# Shaping a minibinder for an Acinetobacter DUF1311 protein

The target is a DUF1311 domain-containing protein from Acinetobacter, possibly represented here by a single domain.

Target sequence: MKKLMVTSSLLILGLQAAYADSKVSNQYTICMNKAGNTATMVQCLSNETARQDARLNKAYNGLISKQSKTRKQELQTAQRLWIKYRDANCKFYLDPNGGTIAQVKSANCVMNETLKRANELENLASL

The site is a helical surface mixing charged, polar and hydrophobic side chains, faced by a 94-residue minibinder.

Starting binder: DDEIEEVNVIFAKAVKKEIDKVNLKDKKNYKDFVKEIVKKLPVKKIAPSQIEEVAESLFNYLSYMSDDLEDFSEEELEELKELFVEIVIESHNQ

Folding the sequences together gives this model.
């Protein structure tokens, strides 16, 4: 009995640690806490994706402005391939038989992938 | 900086909503698309010393988000960027 409770507590802490490591906005967290259905959850995710897109693009522009012509082309190619990867990967999450929760899963995929890429580009720009 | 972030967020939302509805390989379509989106941006809030850099940043976003722009040569992309920047600056000055 007590082992199950400890396992459940560790699972909750693991989920909280994952949220704490992400650079989601306070606006996103407030939106999701108030969301009462999948449609409003998708809207929260969409709005946060737009914020993460802007963050990503700021990092991209800071990075690309420092590069030689050849290195600019390499970064452009990587970014275009990454967009195609993200969209294809996250479209797979949109299970046609999964109801509205599939829309949430697909939107969450897009938001998280965009956040991870923004982090990666910020780290590269700081080198 | 809050004004620049606002412009970027509005632009990203507009691009995602509209980009698949038009073939941007056609230069007239490209010009019309850029004009319509830039018209909705609060670019007048941006300082004159920053507007060109902001415009180039917005173009880079469009460039990597668009499958249609992928096929242009580097020289052609530079021409499209110059047109984009011109449209933003014209909107800023109005």
């Amino acid at each position: 009995m007590k082992k199950l409770m400890v396992t459940s507590s560790l699972l909750i802490l693991g989920l909280q640690a994952a949220y704490a490591d992400s650079k989601v906005s306070n606006q996103y967290t407030i939106c999701m806490n108030k969301a009462g259905n999948t449609a409003t959850m998708v809207q929260c995710l969409s709005n946060e994706t737009a914020r993460q897109d802007a963050r990503l693009n700021k990092a991209y522009n800071g990075l690309i402005s420092k590069q030689s012509k050849t290195r600019k082309q390499e970064l452009q190619t990587a970014q275009r391939l990454w967009i195609k990867y993200r969209d294809a990967n996250c479209k797979f999450y949109l299970d046609p038989n999964g109801g509205t929760i599939a829309q949430v899963k697909s939107a969450n995929c897009v938001m998280n992938e965009t956040l991870k890429r923004a982090n990666e580009l910020e780290n590269l720009a700081s080198l | 900086d809050d004004e620049i972030e606002e412009v970027n967020v509005i632009f990203a939302k507009a691009v995602k909503k509209e980009i698949d509805k038009v073939n941007l390989k056609d230069k007239k379509n490209y010009k019309d698309f850029v004009k319509e989106i830039v018209k909705k941006l609060p670019v007048k809030k941006i300082a004159p010393s920053q507007i060109e850099e902001v415009a180039e940043s917005l173009f880079n976003y469009l460039s990597y988000m668009s499958d249609d722009l992928e096929d242009f040569s580097e020289e052609e992309l530079e021409e499209l960027k110059e047109l984009f920047v011109e449209i933003v600056i014209e909107s800023h000055n109005q």

All structures and binding outcomes here come from computation, with nothing measured in a laboratory. Each variant is compared with the baseline, the best design so far. Swaps are always in the binder, and their contact partners are always target residues.

## 1. Positions 8, 63 and 65

Binder Asn8 touches target Ala54, Ser63 hydrogen-bonds to Arg80, and Met65 rests on Ile83. What do p.Asn8Arg, p.Ser63Tyr and p.Met65Gly do?

The variant is predicted to bind far worse. Arg8 adds contact with Lys58 and Tyr63 with Gln76, but the side-chain bond to Arg80 disappears. Gly65 hardly reaches Ile83, and binder Tyr64 leaves it, so uncovering this hydrophobic spot may contribute.

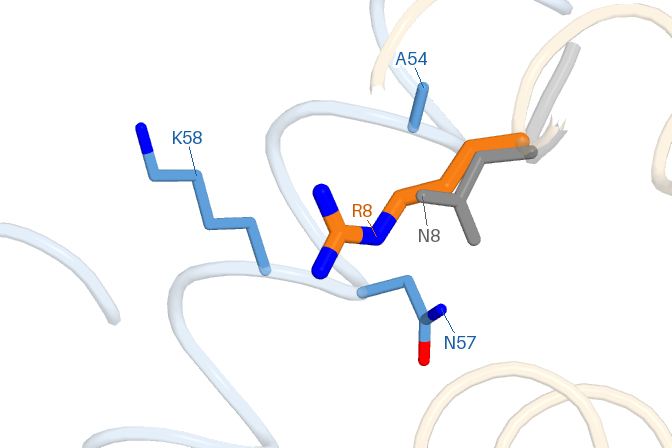
The swap p.Asn8Arg (old side chain gray, new orange) appears with target Ala54, Asn57 and Lys58 (blue). The close-ups each come from a single predicted structure, whose polar contacts are dashed; the text counts only contacts that most of the models share.

## 2. Positions 13, 70 and 74

Binder Lys13 hydrogen-bonds to Asn47, Glu70 forms a salt bridge with Lys84, and Glu74 grazes Gln73 and Gln76. How do p.Lys13Leu, p.Glu70Phe and p.Glu74Phe fare?

Predicted binding is far worse, and no reliable bound arrangement emerges. Hydrophobic replacements probably suit these polar partners poorly.

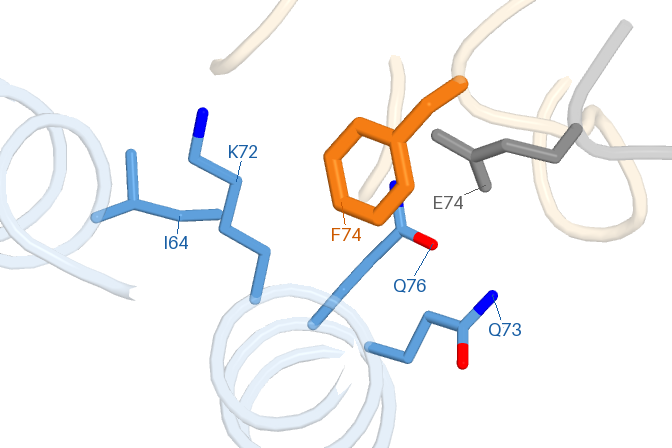
The swap p.Glu74Phe is shown with target Gln73 and Gln76.

## 3. Positions 8, 50 and 67

Binder Asn8 touches Ala54, Gln50 has no lasting partner, and Asp67 skims Lys84. What follows from p.Asn8Gln, p.Gln50Glu and p.Asp67Glu?

This variant is predicted to bind better and becomes the baseline. Gln8 brushes Ala54 and Asn57, Glu50 stays unengaged, and Glu67 settles against Lys84. Its longer reach may help, though no swap is isolated.

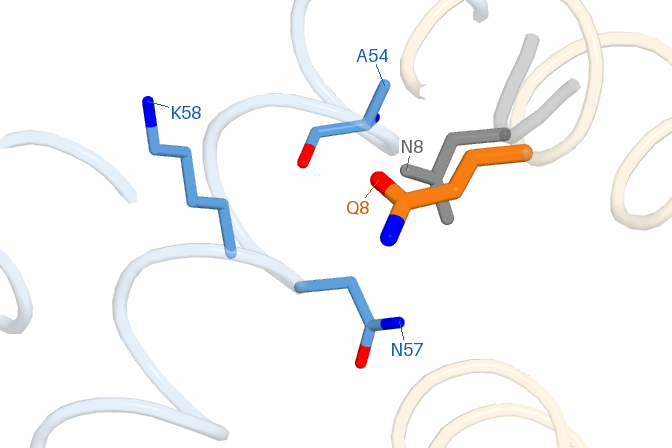
Target Ala54, Asn57 and Lys58 accompany p.Asn8Gln.

## 4. Position 16

Binder Lys16 forms a salt bridge with Asp53. Does p.Lys16Arg matter?

It does: the variant is predicted to bind better, and the swap is kept. Arg16 hydrogen-bonds to Ser46 and lies against Thr49, suggesting that its broad guanidinium group reaches more of the target helix.

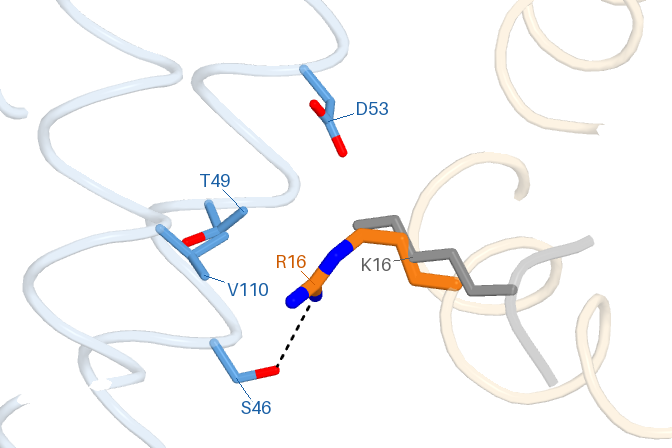
The swap p.Lys16Arg appears with target Ser46, Thr49 and Asp53.

## 5. Position 74

Binder Glu74 now pairs with Lys69 and hydrogen-bonds to Gln73. What does p.Glu74Tyr bring?

The design is predicted to bind worse. Tyr74 touches both partners without either bond. Losing those bonds may be the cost, although binder Glu75 picks up Lys69.

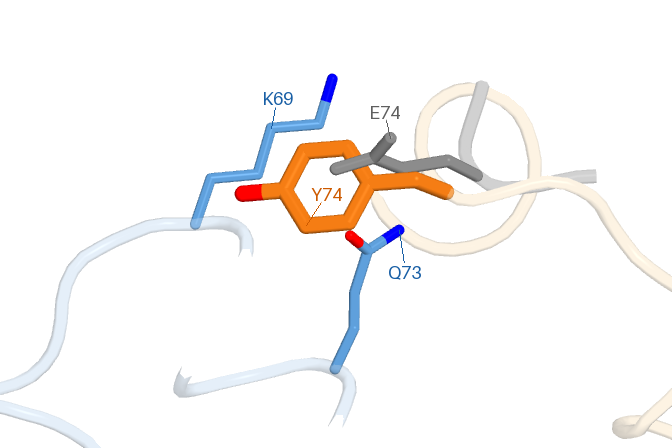
Target Lys69 and Gln73 are drawn with p.Glu74Tyr.

## 6. Position 74 again

How does p.Glu74Asp, shortening the acid that meets Lys69 and Gln73, compare?

It is predicted to bind about as well, so Glu74 stays. Asp74 keeps the Gln73 hydrogen bond without the salt bridge, suggesting that the bridge is dispensable.

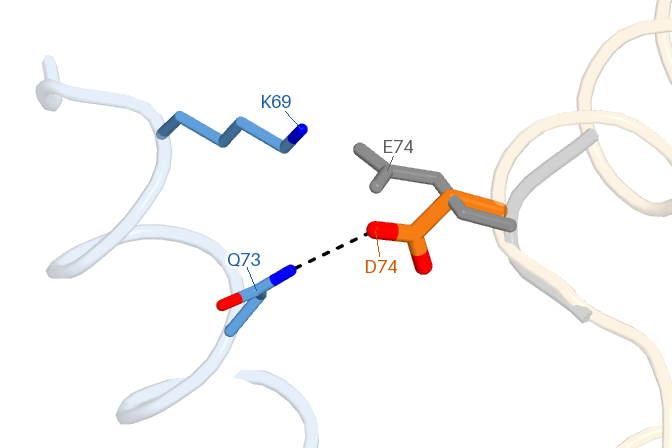
Target Lys69 and Gln73 accompany p.Glu74Asp.

## 7. Positions 9, 55, 63 and 65

Binder Val9 touches Ala50 and Arg51, Ala55 lacks a steady partner, Ser63 bonds to Arg80, and Met65 covers Ile83. What comes of p.Val9Ile, p.Ala55Gly, p.Ser63Asp and p.Met65Glu?

Predicted binding is essentially unchanged, and the baseline stands. Ile9 keeps the same partners, while Asp63 forms a salt bridge with Arg80. Glu65 pairs with Arg86 but approaches negative Asp53, so gains and penalties may cancel.

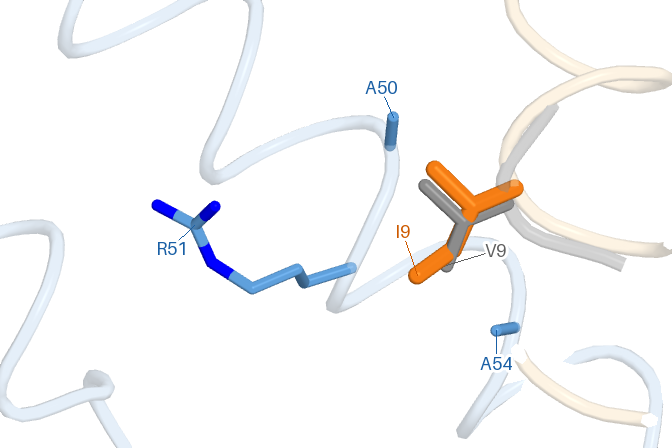
The swap p.Val9Ile appears with target Ala50, Arg51 and Ala54.

## 8. Position 61

Tyr61, in the binder's third helix, lies against Asp53 and Asn57 and hydrogen-bonds to the former. What happens with p.Tyr61His?

The variant is predicted to bind much worse. His61 retains both neighbors without the bond, and binder Met65 loses Ile83. A smaller, more polar ring probably fills this space poorly.

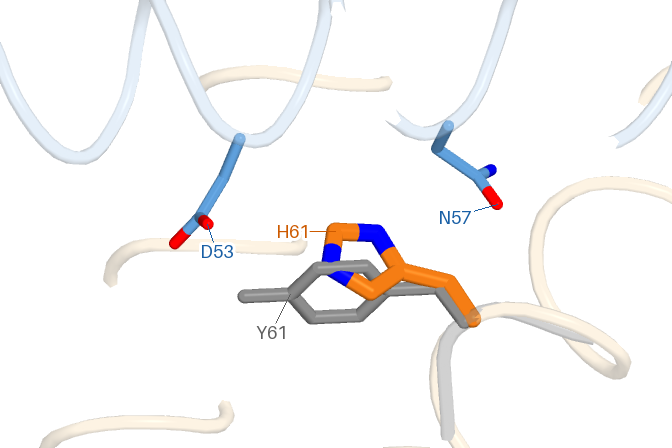
Target Asp53 and Asn57 are shown with p.Tyr61His.

## 9. Positions 13, 31, 61 and 67

Binder Lys13 bonds to Asn47, Lys31 has no regular partner, Tyr61 bonds to Asp53, and Glu67 touches Lys84. How do p.Lys13Gly, p.Lys31Glu, p.Tyr61Phe and p.Glu67Gln fare?

The combination is predicted to bind better, and all four swaps carry forward. Gly13 grazes Ala50, Glu31 stays unengaged, and Gln67 keeps Lys84. Phe61 still lies against Asp53 and Asn57, suggesting that the ring matters more than the hydroxyl, though no single swap can take credit.

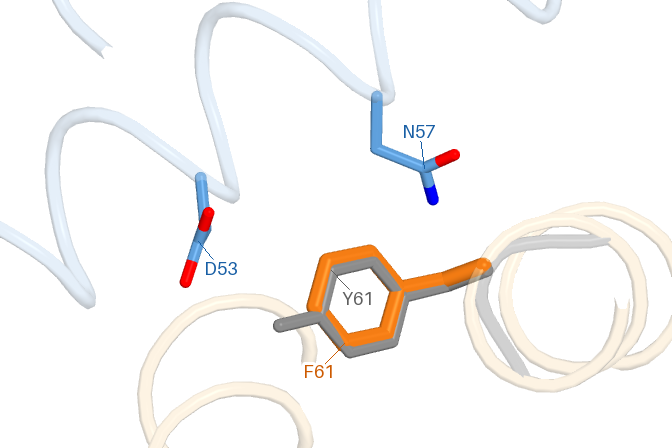
The swap p.Tyr61Phe appears with target Asp53 and Asn57.

## 10. Positions 9, 61 and 63

Binder Val9 meets Ala50 and Arg51, Phe61 meets Asp53 and Asn57, and Ser63 bonds to Arg80. What do p.Val9Ile, p.Phe61Trp and p.Ser63Glu produce?

Far worse binding is predicted. Ile9 and Trp61 keep those partners and Glu63 pairs with Arg80, but binder Gln8 loses Ala54 and Asn57. The bulkier ring may displace the binder's first helix.

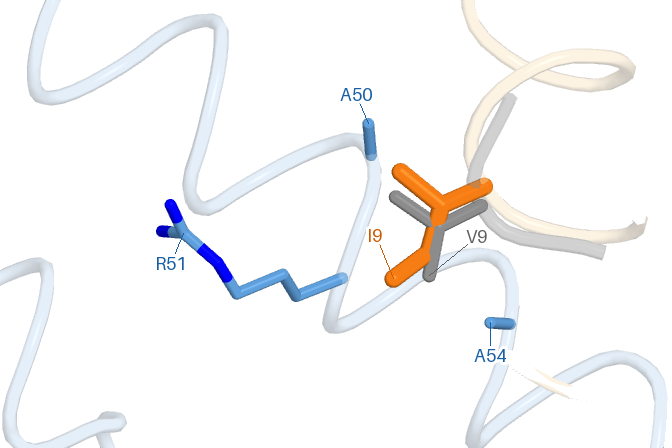
Target Ala50, Arg51 and Ala54 accompany p.Val9Ile.

## 11. Position 64

Binder Tyr64 hydrogen-bonds to Asn57 and nestles against target Tyr60, Gln79 and Ile83. What is the effect of p.Tyr64Val?

This design is predicted to bind worse. Val64 keeps the packing partners and adds Arg80, but loses the Asn57 bond, as does binder Gln8. Valine may be too short to span the site.

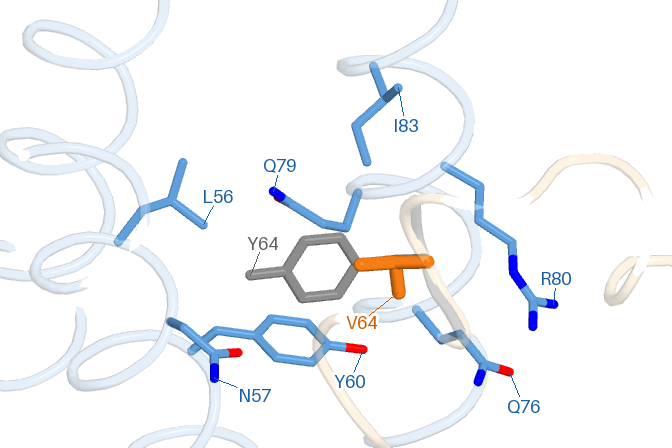
The swap p.Tyr64Val is drawn with target Asn57, Tyr60, Gln79 and Ile83.

## 12. Positions 8, 60, 65 and 70

Binder Gln8 bonds to Asn57, Asn60 bonds to Asn61, Met65 covers Ile83, and Glu70 pairs with Lys84. What follows from p.Gln8Ser, p.Asn60Glu, p.Met65Leu and p.Glu70Arg?

The variant is predicted to bind far worse and cannot be placed reliably. A positive charge beside target Arg80 and Lys84 is one plausible cause.

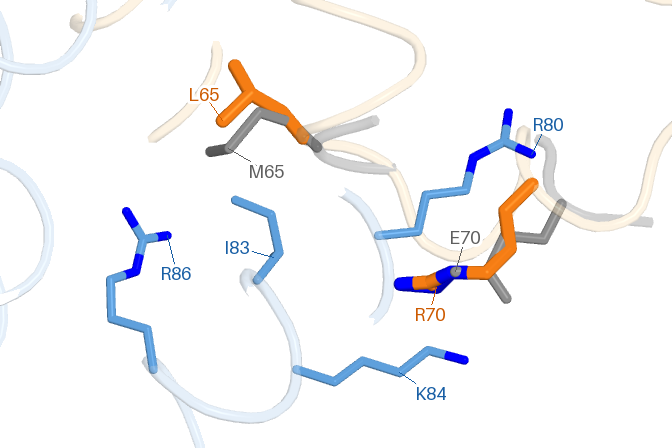
Overlaid on the baseline's pose, p.Glu70Arg and p.Met65Leu appear with target Arg80, Ile83 and Lys84.

## 13. Positions 60, 70 and 74

Binder Asn60 bonds to Asn61, while Glu70 and Glu74 pair with Lys84 and Lys69. How do p.Asn60Met, p.Glu70Ala and p.Glu74Phe compare?

Predicted binding falls sharply. Met60 rests on target Tyr60 and Asn61, Ala70 touches Arg80, and Phe74 disengages. The remaining packing apparently cannot replace the lost polar bonds.

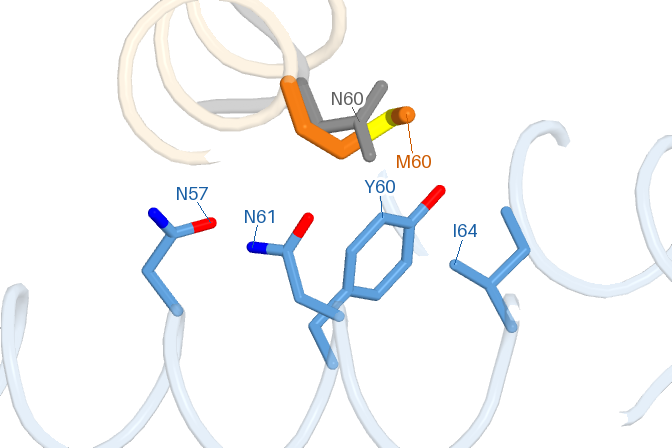
Target Tyr60 and Asn61 are shown with p.Asn60Met.

## 14. Positions 39, 63 and 67

Binder Lys39 has no steady partner, Ser63 bonds to Arg80, and Gln67 touches Lys84. What do p.Lys39Ser, p.Ser63Asp and p.Gln67Ser change?

The variant is predicted to bind much as before and is not adopted. Asp63 pairs with Arg80 and hydrogen-bonds to Gln76, perhaps offsetting Ser67's fainter contact with Lys84.

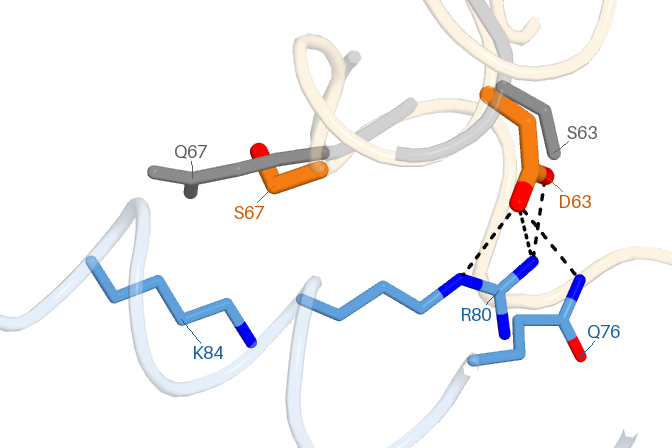
The swaps p.Ser63Asp and p.Gln67Ser appear with target Gln76, Arg80 and Lys84.

## 15. Positions 1, 8, 61 and 77

Binder Asp1 is unengaged, Gln8 bonds to Asn57, Phe61 meets Asp53 and Asn57, and Leu77 skims Gln76 and Arg80. What comes of p.Asp1Gln, p.Gln8Lys, p.Phe61His and p.Leu77Asp?

The result is predicted to bind far worse. Gln1 and Lys8 only brush the target, Asp77 disengages, and binder Arg16 loses its salt bridge to Asp53. His61 keeps its neighbors but is suspect, given variant 8.

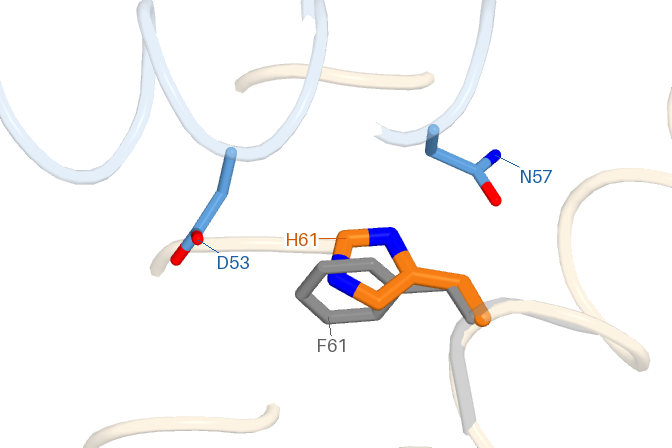
Target Asp53 and Asn57 accompany p.Phe61His.

## 16. Positions 1, 61, 63 and 70

Binder Asp1 is unengaged, Phe61 meets Asp53 and Asn57, Ser63 bonds to Arg80, and Glu70 pairs with Lys84. How do p.Asp1Trp, p.Phe61Leu, p.Ser63Tyr and p.Glu70Ile fare?

Much worse binding is predicted, with no dependable complex to inspect. Removing both the ring at 61 and the acid at 70 may contribute.

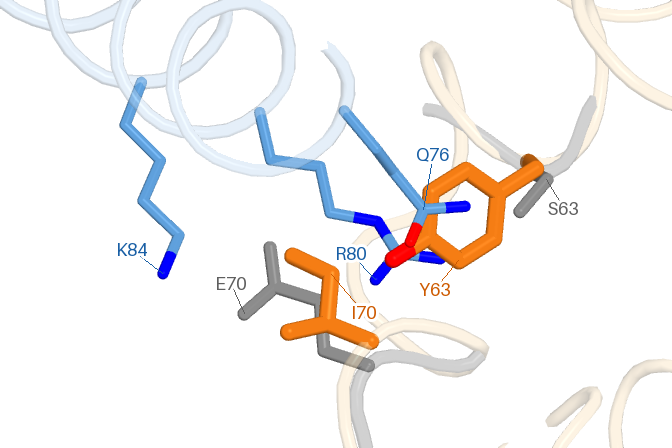
Overlaid on the baseline's pose, p.Ser63Tyr and p.Glu70Ile appear with target Gln76, Arg80 and Lys84.

## 17. Positions 12, 64, 70 and 74

Binder Ala12 touches Ala50 and Asp53, Tyr64 bonds to Asn57, and Glu70 and Glu74 pair with target lysines. What happens with p.Ala12Ser, p.Tyr64Phe, p.Glu70Gln and p.Glu74Ala?

This variant is predicted to bind far worse, and its placement is uncertain. Losing a hydroxyl and both acids may remove too much polar anchoring.

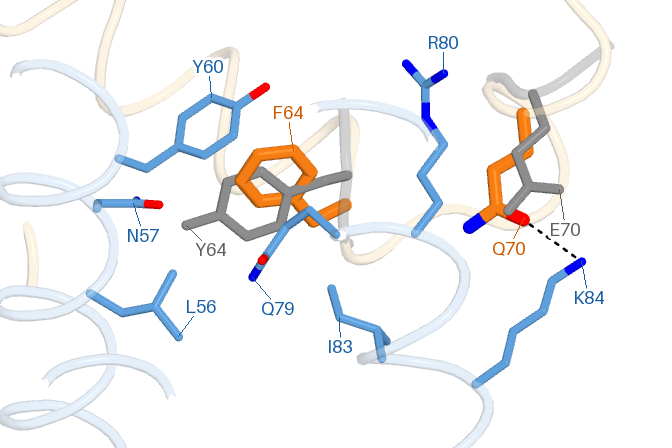
Target Asn57, Tyr60, Arg80 and Lys84 accompany p.Tyr64Phe and p.Glu70Gln.

## 18. Positions 60, 63, 64 and 69

Binder Asn60 and Tyr64 lean on target Tyr60, while Ser63 bonds to Arg80 and Leu69 grazes it. What do p.Asn60His, p.Ser63Trp, p.Tyr64Gln and p.Leu69Tyr do?

The design is predicted to bind much worse, with no trustworthy contacts to read. Crowding near Arg80 and losing the ring at 64 are possible reasons.

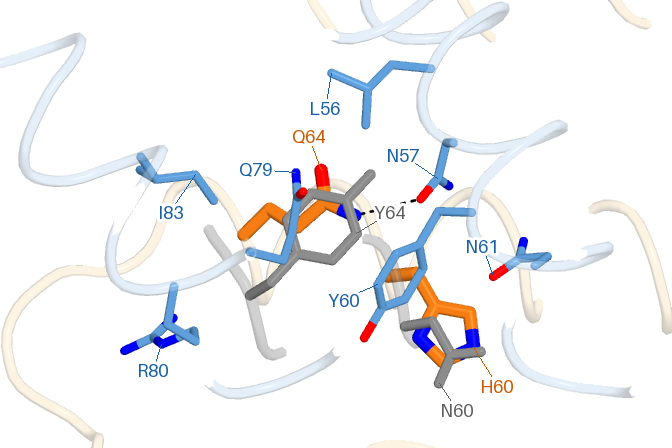
The swaps p.Tyr64Gln and p.Asn60His appear with target Asn57, Tyr60, Asn61 and Ile83.

## What this target wants

Variant 9 is the best overall and is predicted to bind far better than the start, with a confidently modelled interface. Its net swaps are p.Asn8Gln, p.Lys13Gly, p.Lys16Arg, p.Lys31Glu, p.Gln50Glu, p.Tyr61Phe and p.Asp67Gln.

Final binder: DDEIEEVQVIFAGAVRKEIDKVNLKDKKNYEDFVKEIVKKLPVKKIAPSEIEEVAESLFNFLSYMSQDLEDFSEEELEELKELFVEIVIESHNQ

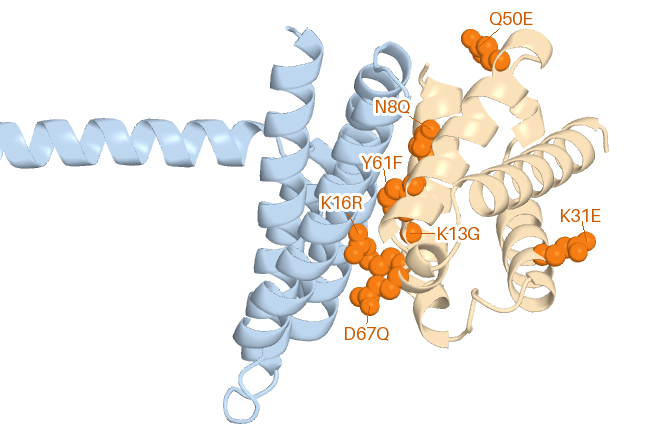
The final complex shows the target in pale blue and the binder in pale orange, with changed side chains as orange spheres.

In the binder's third helix, the predictions favor Phe61 against target Asp53 and Asn57, with Tyr64 and Met65 covering target Ile83. Compact polar binder residues, Ser57, Asn60 and Ser63, supply the surrounding hydrogen bonds, and aspartate appears tolerable at 63.

In the first helix, they favor arginine at 16, which pairs with target Asp53 in the final model, alongside Gln8, Val9 and Ala12. Acids at binder positions 70 and 74 suit the target's Lys84 and its Lys69 and Gln73 patch, respectively.

Single swaps argue against histidine at 61, valine at 64 and tyrosine at 74. Less directly, combined swaps suggest avoiding tryptophan or leucine at 61, aromatic bulk at 63, and loss of the acid at 70.